The target is a DUF4325 domain-containing protein from Gammaproteobacteria.

Target sequence: MKTKKLKNIVVTDFHPKPYGRYTTDGPGCELSSGEVFRDKVLAPALRDYDLVHVDLTGYNRYGRSFLDEAFGGLIRESGFNYQELKEKLTYDHESVKSILQVIDERIEAAERDRNS

Starting nanobody (VHH) binder, numbered sequentially: QVQLQESGGGLVQPGGSLRLSCAASGFTFSDYAMSWVRQAPGEGREWVSFISGDGSVIYYADSVKGRFTIARDNVKNTLYLLMDSLKSDDTAVYYCAKLRMLGQGSSGVYWGQGTQVTVSS

Co-folded model of the target and the binder:
Amino acid sequence: MKTKKLKNIVVTDFHPKPYGRYTTDGPGCELSSGEVFRDKVLAPALRDYDLVHVDLTGYNRYGRSFLDEAFGGLIRESGFNYQELKEKLTYDHESVKSILQVIDERIEAAERDRNS
Amino acid sequence: QVQLQESGGGLVQPGGSLRLSCAASGFTFSDYAMSWVRQAPGEGREWVSFISGDGSVIYYADSVKGRFTIARDNVKNTLYLLMDSLKSDDTAVYYCAKLRMLGQGSSGVYWGQGTQVTVSS
């Protein structure tokens, strides 16, 4: 049995109120957007660790565009595929479980688009 | 209904050991990955260890690697965490969690009530 490395990511440590899709979407998005979170935090962690857990707790109002770019963008822009993410990525929100369904949908949509 | 009940916490001196247990019911235990998660006062949650449904794949956070051992008994539907060489930094409430992986549908992550571990001289 081989032990593997686990990385914890707390999204509110990245930004207390994440918003926006791209760094260029408006004031503050260079620090808050899904693109920045993906490129500076999430994708590097997925490359360096065997399993990454993303804790979304602490903020309840993530926009669909943020989640789509942060997570769906892993496939569209960061070179991952669905099978890799299924093995390496988990996420949770303590109180707002519908966020998890949005993330699932956006990853699945990105995989369908990659294969089309 | 999913139920998770942790036990085995307590007060120990630095360098001591504890064994945590988590009794699970209300779901097919062996179908799901399980985790131990801890939360110290005023801090975020830290996933310390993860074990696959059949027990064949195990993960540890760097903070506990080499000191903690996760195990599961799929006959008794029980998750374990053996903690050795405890340090004051390990003081936290420890939760047992039923994990949800990508592609498992609408199942959510479920948490137990937690058990307090205090490492103090």

Every structure and binding effect described here is computed rather than measured.

## V57T in CDR2

Is V57T affinity-enhancing, affinity-reducing or affinity-neutral?

Prediction: Affinity-neutral, so the starting design stays. Binder V57 rests against K4 in a target loop, while the similarly sized but more polar threonine only grazes it. Framework R45 also loses its salt bridge to target D55 and its hydrogen bond to target T57, which suggests that these contacts contribute little.

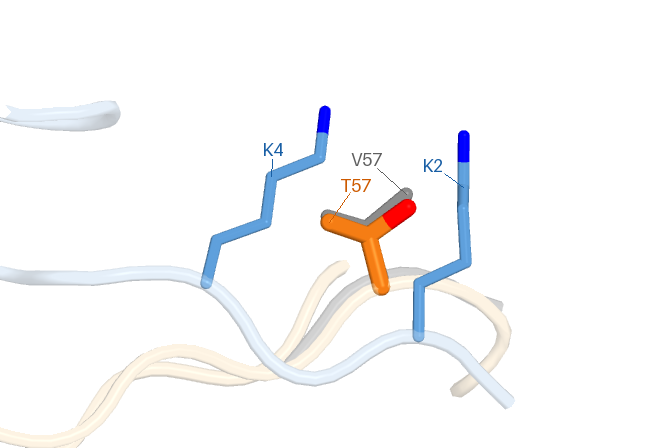
V57T beside target K2 and K4, with the old side chain in gray, the new one in orange and target residues in blue. In every panel, a dashed line is a polar contact in that particular model; the discussion ignores those that don't recur across predictions.

## I58Y in CDR2

Does I58Y raise, lower or preserve binding?

Prediction: It roughly preserves it, and is not kept. Tyrosine lies against target M1 as isoleucine does, but the backbone hydrogen bond to target K4 disappears. Binder R45 and W47 lose polar contacts too, perhaps offset by binder Y59 reaching target L6 and binder K65 reaching target T3.

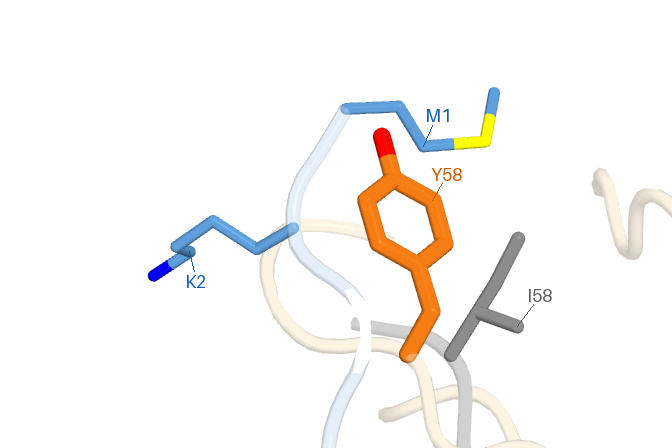
I58Y with target M1 and K2.

## L102Y and G105Y in CDR3

Would L102Y with G105Y improve, impair or maintain binding?

Prediction: The pair likely impairs it severely. Binder L102 normally nestles among the target's helical residues Y82, L85, K86, D104 and I107, while binder G105 has no lasting contact. With both tyrosines, the nanobody cannot be placed reliably. Crowding at 102 is plausible, but so is a cost from losing a flexible glycine.

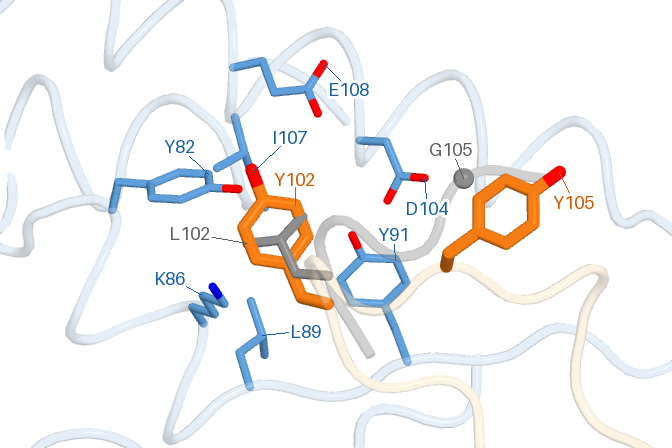
L102Y and G105Y near target Y82, K86, Y91, D104 and I107.

## L99V in CDR3

What's L99V likely to do to binding?

Prediction: Likely enhance it greatly, making this mutant the best design so far. Neither leucine nor valine at 99 steadily touches the target. Elsewhere, binder W47 gains a hydrogen bond to target H53, and binder R45 lets go of target D55 and T57. These shifts do not explain the gain, since the neutral V57T mutant shows them too. The smaller, beta-branched valine may help CDR3 adopt a suitable shape.

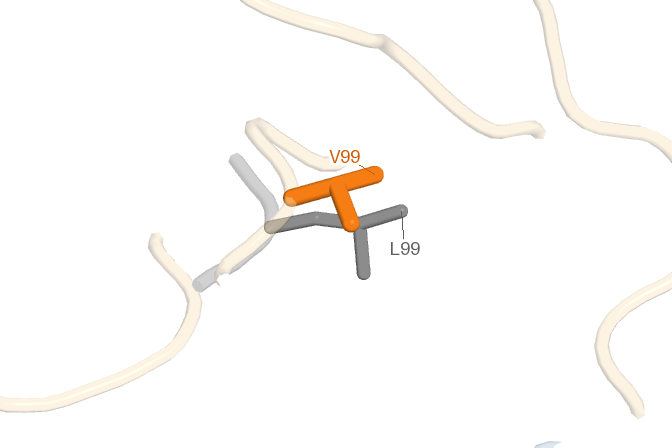
L99V, with no target residue near enough to draw.

## L102E in CDR3

With V99 in place, is L102E affinity-enhancing, affinity-reducing or affinity-neutral?

Prediction: Strongly affinity-reducing. The leucine sits against target Y82, L85, K86 and I107, and the glutamate mutant has no dependable binding mode. Although target K86 offers an opposite charge, this pocket is largely nonpolar, and burying a carboxylate there is probably costly.

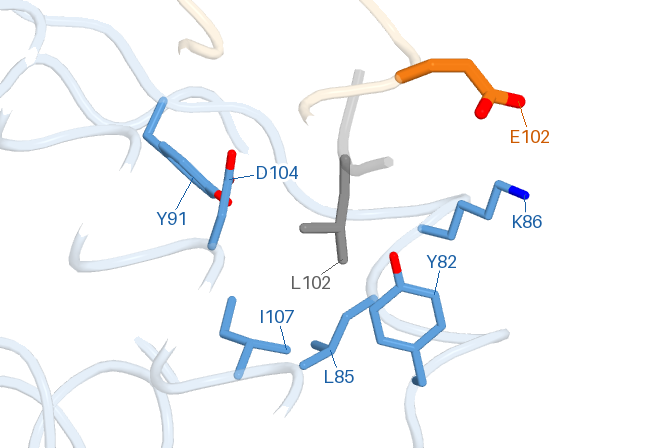
L102E overlaid on the earlier design's pose, among target Y82, L85, K86 and I107.

## Y59E and L102Y across two loops

Does combining Y59E and L102Y raise, lower or preserve binding?

Prediction: It lowers it sharply. In CDR2, Y59 normally lies against target K4, D50 and L51, while binder L102 fills the helical pocket. Changing both leaves the complex uncertain. Glutamate could be repelled by target D50, and tyrosine could overfill the pocket, but their effects cannot be separated.

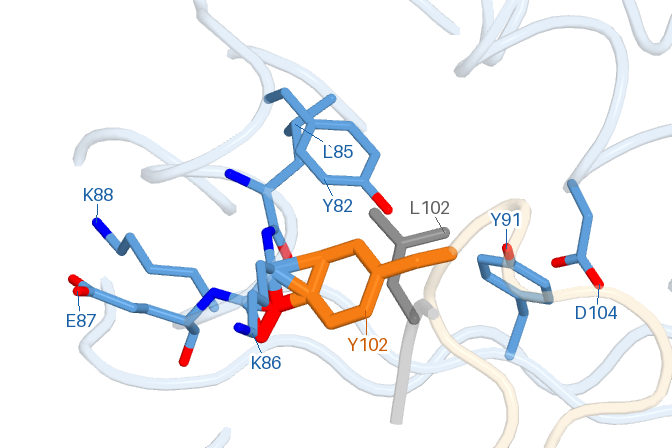
L102Y with target Y82, L85, K86, Y91 and D104.

## F50Y and Y59R in CDR2

Would F50Y with Y59R improve, impair or maintain binding?

Prediction: They likely impair it badly. Tyrosine at 50 keeps phenylalanine's contact with target L51. Arginine at 59 still meets target K4 and D50, but trades L51 for L6. Binder V57 and Y60 lose packing against target K4 and T3, respectively, and binder I58 loses its backbone bond to K4.

New backbone hydrogen bonds from binder G103 and G105 to target D104 apparently do not compensate. The greasy L51 on the target's strand may prefer the original, less polar pair.

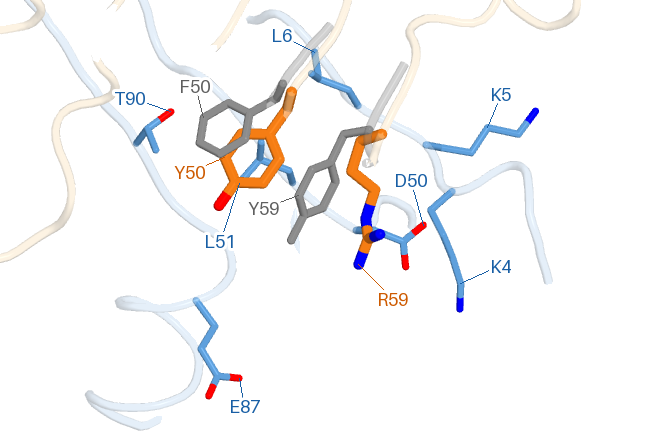
Y59R and F50Y near target K4, L6, D50 and L51.

## L102V in CDR3

What's L102V likely to do to binding?

Prediction: Likely diminish it greatly. Valine retains target Y82, L85 and K86, but gives up I107 and touches the strand residues L89 and Y91 instead. Binder V57 also slips off target K4, and binder D62 loses a hydrogen bond to target Y49. Being hydrophobic seems insufficient here, and leucine's extra reach may be what lets it span the pocket.

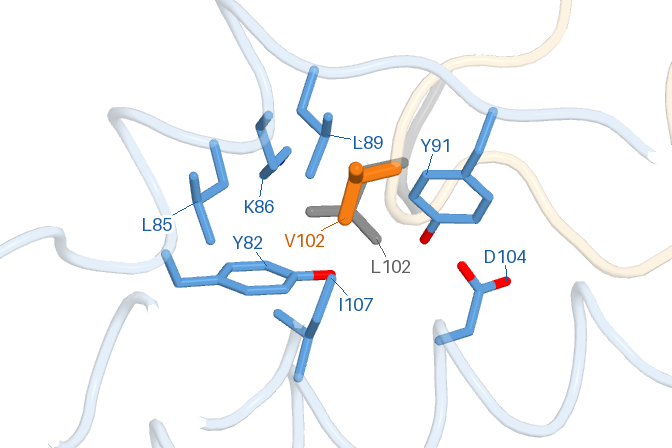
L102V among target Y82, L85, K86, L89, Y91 and I107.

## R100K and S107R in CDR3

How should R100K with S107R be classed: affinity-enhancing, affinity-reducing or affinity-neutral?

Prediction: Affinity-reducing. Binder R100 leans on target L100 and forms a salt bridge with target D104. Lysine keeps the bridge but loses the packing. Binder S107 skims target K97 and L100, whereas arginine skims only L100, and the bond from binder D62 to target Y49 goes too. Lost packing or extra positive charge near K97 could be responsible.

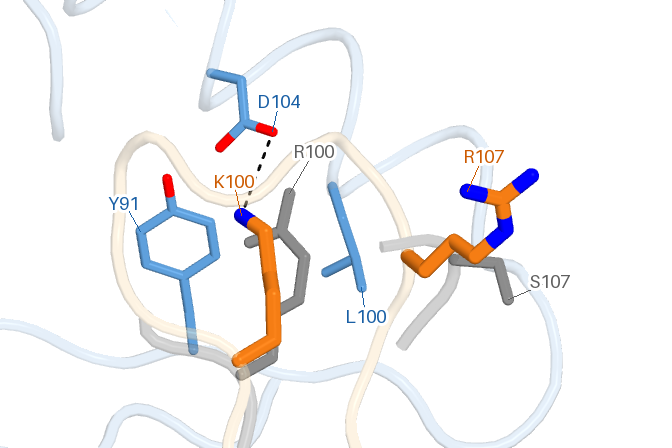
R100K and S107R with target Y91, L100 and D104.

## Y59R and G103I across two loops

Do Y59R and G103I together raise, lower or preserve binding?

Prediction: They lower it by a wide margin. The mutant removes the ring lying against target K4, D50 and L51, and adds a branched side chain where binder G103 just brushes target Y82. No convincing bound arrangement emerges. Y59R has now appeared in two poor pairs, which casts suspicion on it without isolating it.

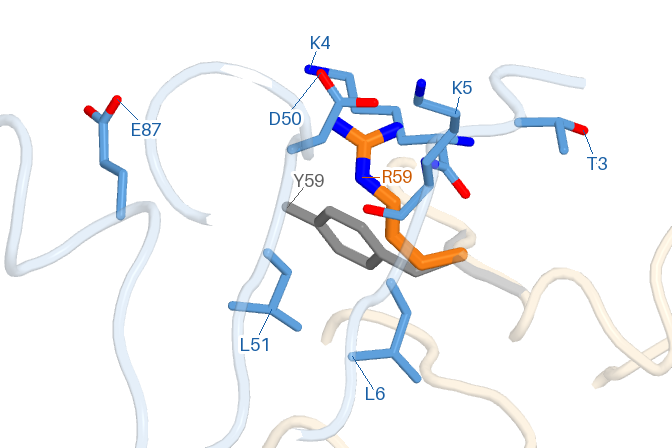
Y59R overlaid on the earlier design's pose, near target K4, L6, D50 and L51.

## S107W and G108E in CDR3

Would S107W with G108E improve, impair or maintain binding?

Prediction: They likely impair it severely. Both original residues are small and lightly touch target K97 and L100, with binder G108 also grazing target D92. The mutant's position on the target is unreliable, so its contacts are unknown. Tryptophan may be too bulky, or glutamate may sit too near the acidic D92.

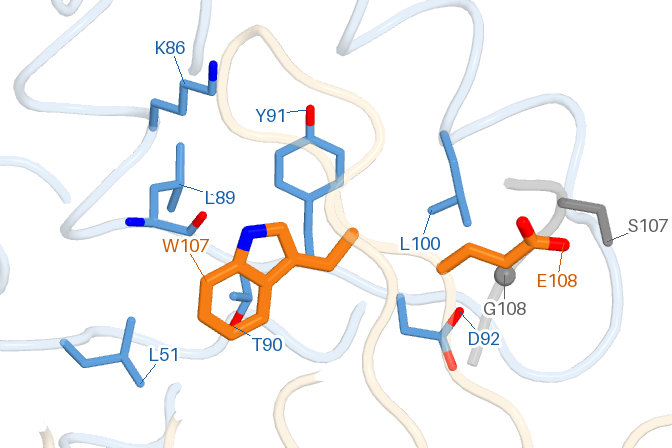
S107W and G108E overlaid on the earlier design's pose, near target T90, Y91, D92 and L100.

## G103L in CDR3

What's G103L likely to do to binding?

Prediction: Likely diminish it drastically. Binder G103 makes only glancing contact with target Y82, yet with leucine there the nanobody has no well-defined placement. Glycine permits tight turns and takes almost no room, and either property could help seat its neighbour L102. G103I may have posed a similar problem.

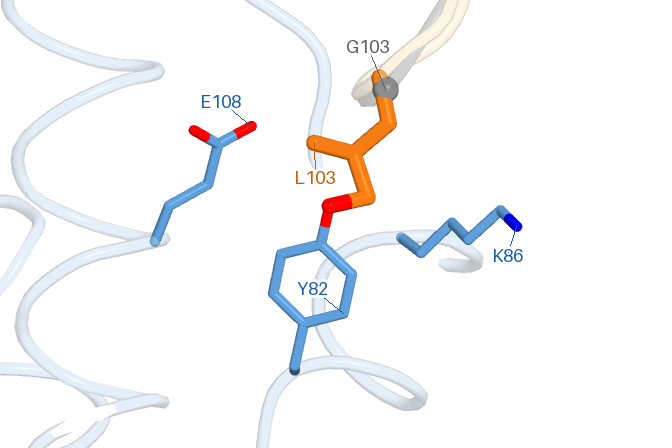
G103L beside target Y82, K86 and E108.

## Y59G in CDR2

Is Y59G affinity-enhancing, affinity-reducing or affinity-neutral?

Prediction: Affinity-reducing. Tyrosine's packing against target K4, D50 and L51 dwindles to faint contact with K4 and L51. This single substitution suggests that the side chain matters, probably because its broad ring covers both the leucine and the hydrocarbon stem of the lysine.

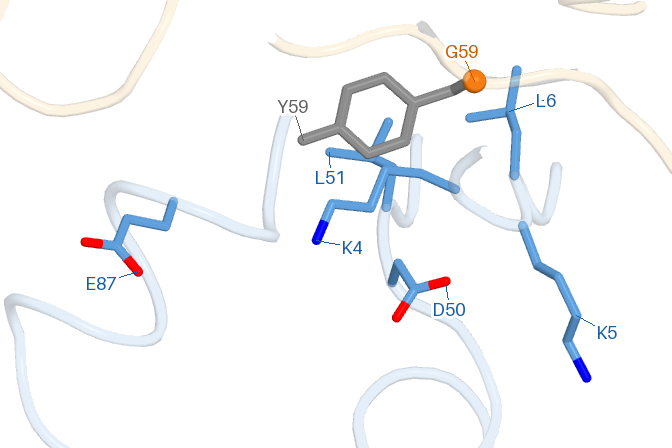
Y59G with target K4, L6, D50 and L51.

## R100Y and V109T in CDR3

Does R100Y with V109T raise, lower or preserve binding?

Prediction: The pair lowers it. Tyrosine gives up arginine's salt bridge to target D104 and its packing against target L100, and merely brushes T90 and D104. Binder V109 rests on target D92, whereas threonine only skims D92 and K97. Both sites loosen, so either substitution could account for the decline.

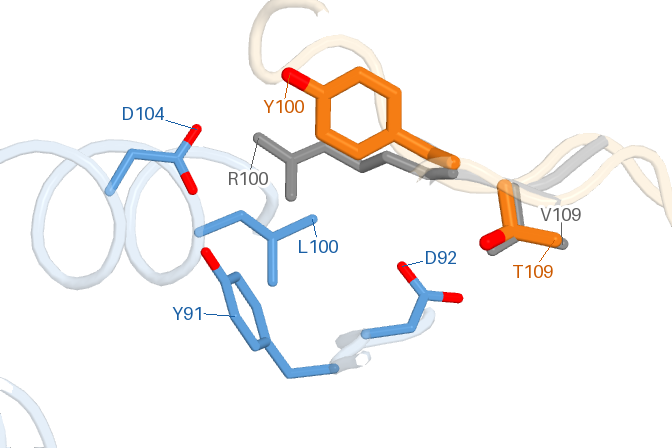
R100Y and V109T near target Y91, D92, L100 and D104.

## M101Y and L102Y in CDR3

Would M101Y with L102Y improve, impair or maintain binding?

Prediction: They likely impair it greatly. The binder's flexible M101 normally lies on T90 in a target strand, next to L102 in its pocket. Adjacent rings may be too much for this space, and no trustworthy complex results. Each mutant containing L102Y has fared very poorly, though always alongside another substitution.

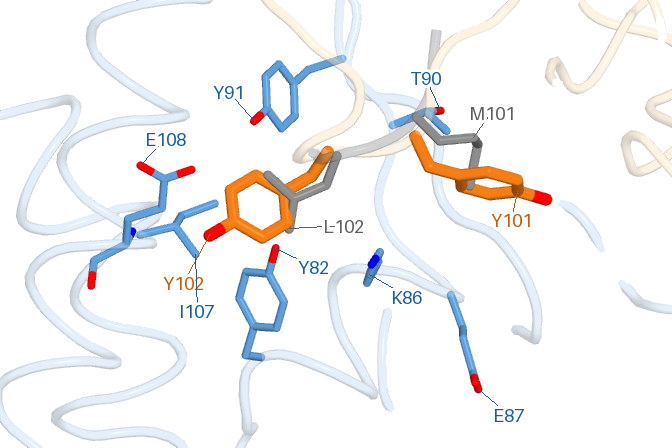
L102Y and M101Y with target Y82, K86, T90, Y91 and I107.

## R100Q and G108V in CDR3

What are R100Q and G108V together likely to do to binding?

Prediction: Likely enhance it, and both join V99 in the best design so far. Glutamine makes no lasting target contact, abandoning arginine's hold on target L100 and D104. Valine at 108 grazes only target L100, where glycine also grazed D92 and K97.

Binder W47 gains packing on target L6, while binder V57 and I58 lose contacts with target K4, and binder D62 with target Y49. The contacts do not readily explain the gain, and neither substitution can be credited alone. The salt bridge to D104 does appear dispensable.

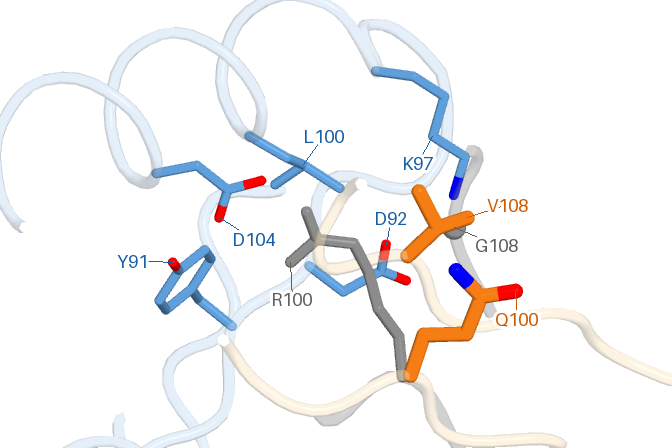
G108V and R100Q near target D92, K97, L100 and D104.

## L102F in CDR3

On this updated design, is L102F affinity-enhancing, affinity-reducing or affinity-neutral?

Prediction: Strongly affinity-reducing. Leucine here contacts target Y82, L85, K86, D104 and I107, but phenylalanine keeps only Y82 and K86. The rigid ring probably cannot settle as deeply. Binder V57 and D62 regain their contacts with target K4 and Y49, while binder W47 loses target L6.

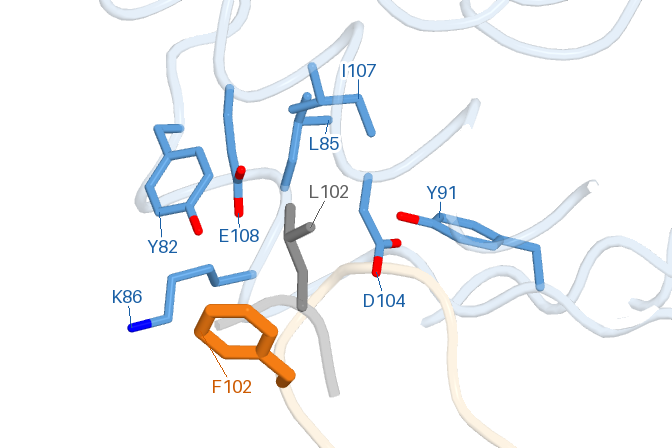
L102F among target Y82, L85, K86, D104 and I107.

## V57K and V109T across two loops

Do V57K and V109T together raise, lower or preserve binding?

Prediction: They raise it, and both are kept. Binder V57 has no steady contact in the best design so far, whereas the longer, positive lysine forms a salt bridge with E87 on a target helix. Threonine at 109 again swaps valine's packing on target D92 for light contact with D92 and K97. The salt bridge is an appealing explanation, but neither substitution is tested alone.

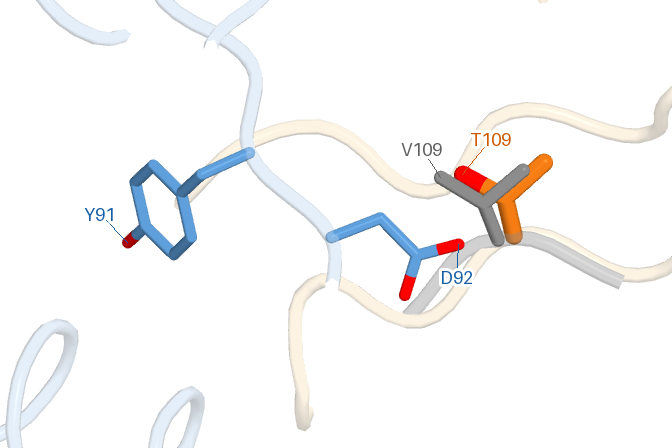
V109T beside target Y91 and D92.

## What the predictions favor

The best design overall carries V57K, L99V, R100Q, G108V and V109T. It is predicted to bind far better than the starting design, and its interface is modelled with confidence.

Final sequence: QVQLQESGGGLVQPGGSLRLSCAASGFTFSDYAMSWVRQAPGEGREWVSFISGDGSKIYYADSVKGRFTIARDNVKNTLYLLMDSLKSDDTAVYYCAKVQMLGQGSSVTYWGQGTQVTVSS

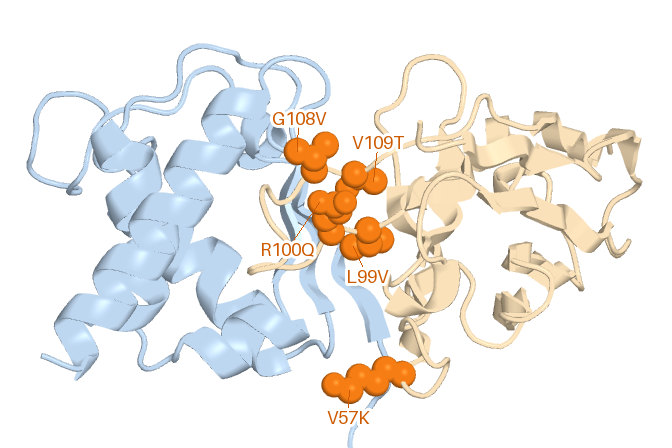
The whole final complex, with the target in pale blue, the binder in pale orange and side chains that differ from the start as orange spheres.

The clearest preference is for leucine at binder position 102, fitted among target Y82, L85, K86 and I107. Shorter valine, aromatic phenylalanine and charged glutamate each sharply reduce predicted binding. Around it, the predictions favor glycine at 103 and valine at 99, the latter apparently acting indirectly. Binder M101 stays against target T90.

In CDR2, they favor aromatic packing, with F50 on target L51 and Y59 across target K4, D50 and L51. The framework helps as well. In the final model, binder W47 lies against target L6, H53 and T90 and hydrogen-bonds to N8 and H53. Binder Y60 pairs its backbone with target L6, and binder R45 forms a salt bridge with target E94.

Other preferences rest on paired substitutions and are less certain: binder Q100 with V108, and T109 with a K57 that reaches target E87. A small polar residue seems suitable at binder position 107, where serine ends up hydrogen-bonded to target Y91 and D104, while binder V108 settles against target K97.

The predictions argue against resizing or charging binder L102, adding bulk at G103, or stripping the ring from Y59. More tentatively, they disfavor large aromatics elsewhere in CDR3 and acidic side chains facing target D50 or D92.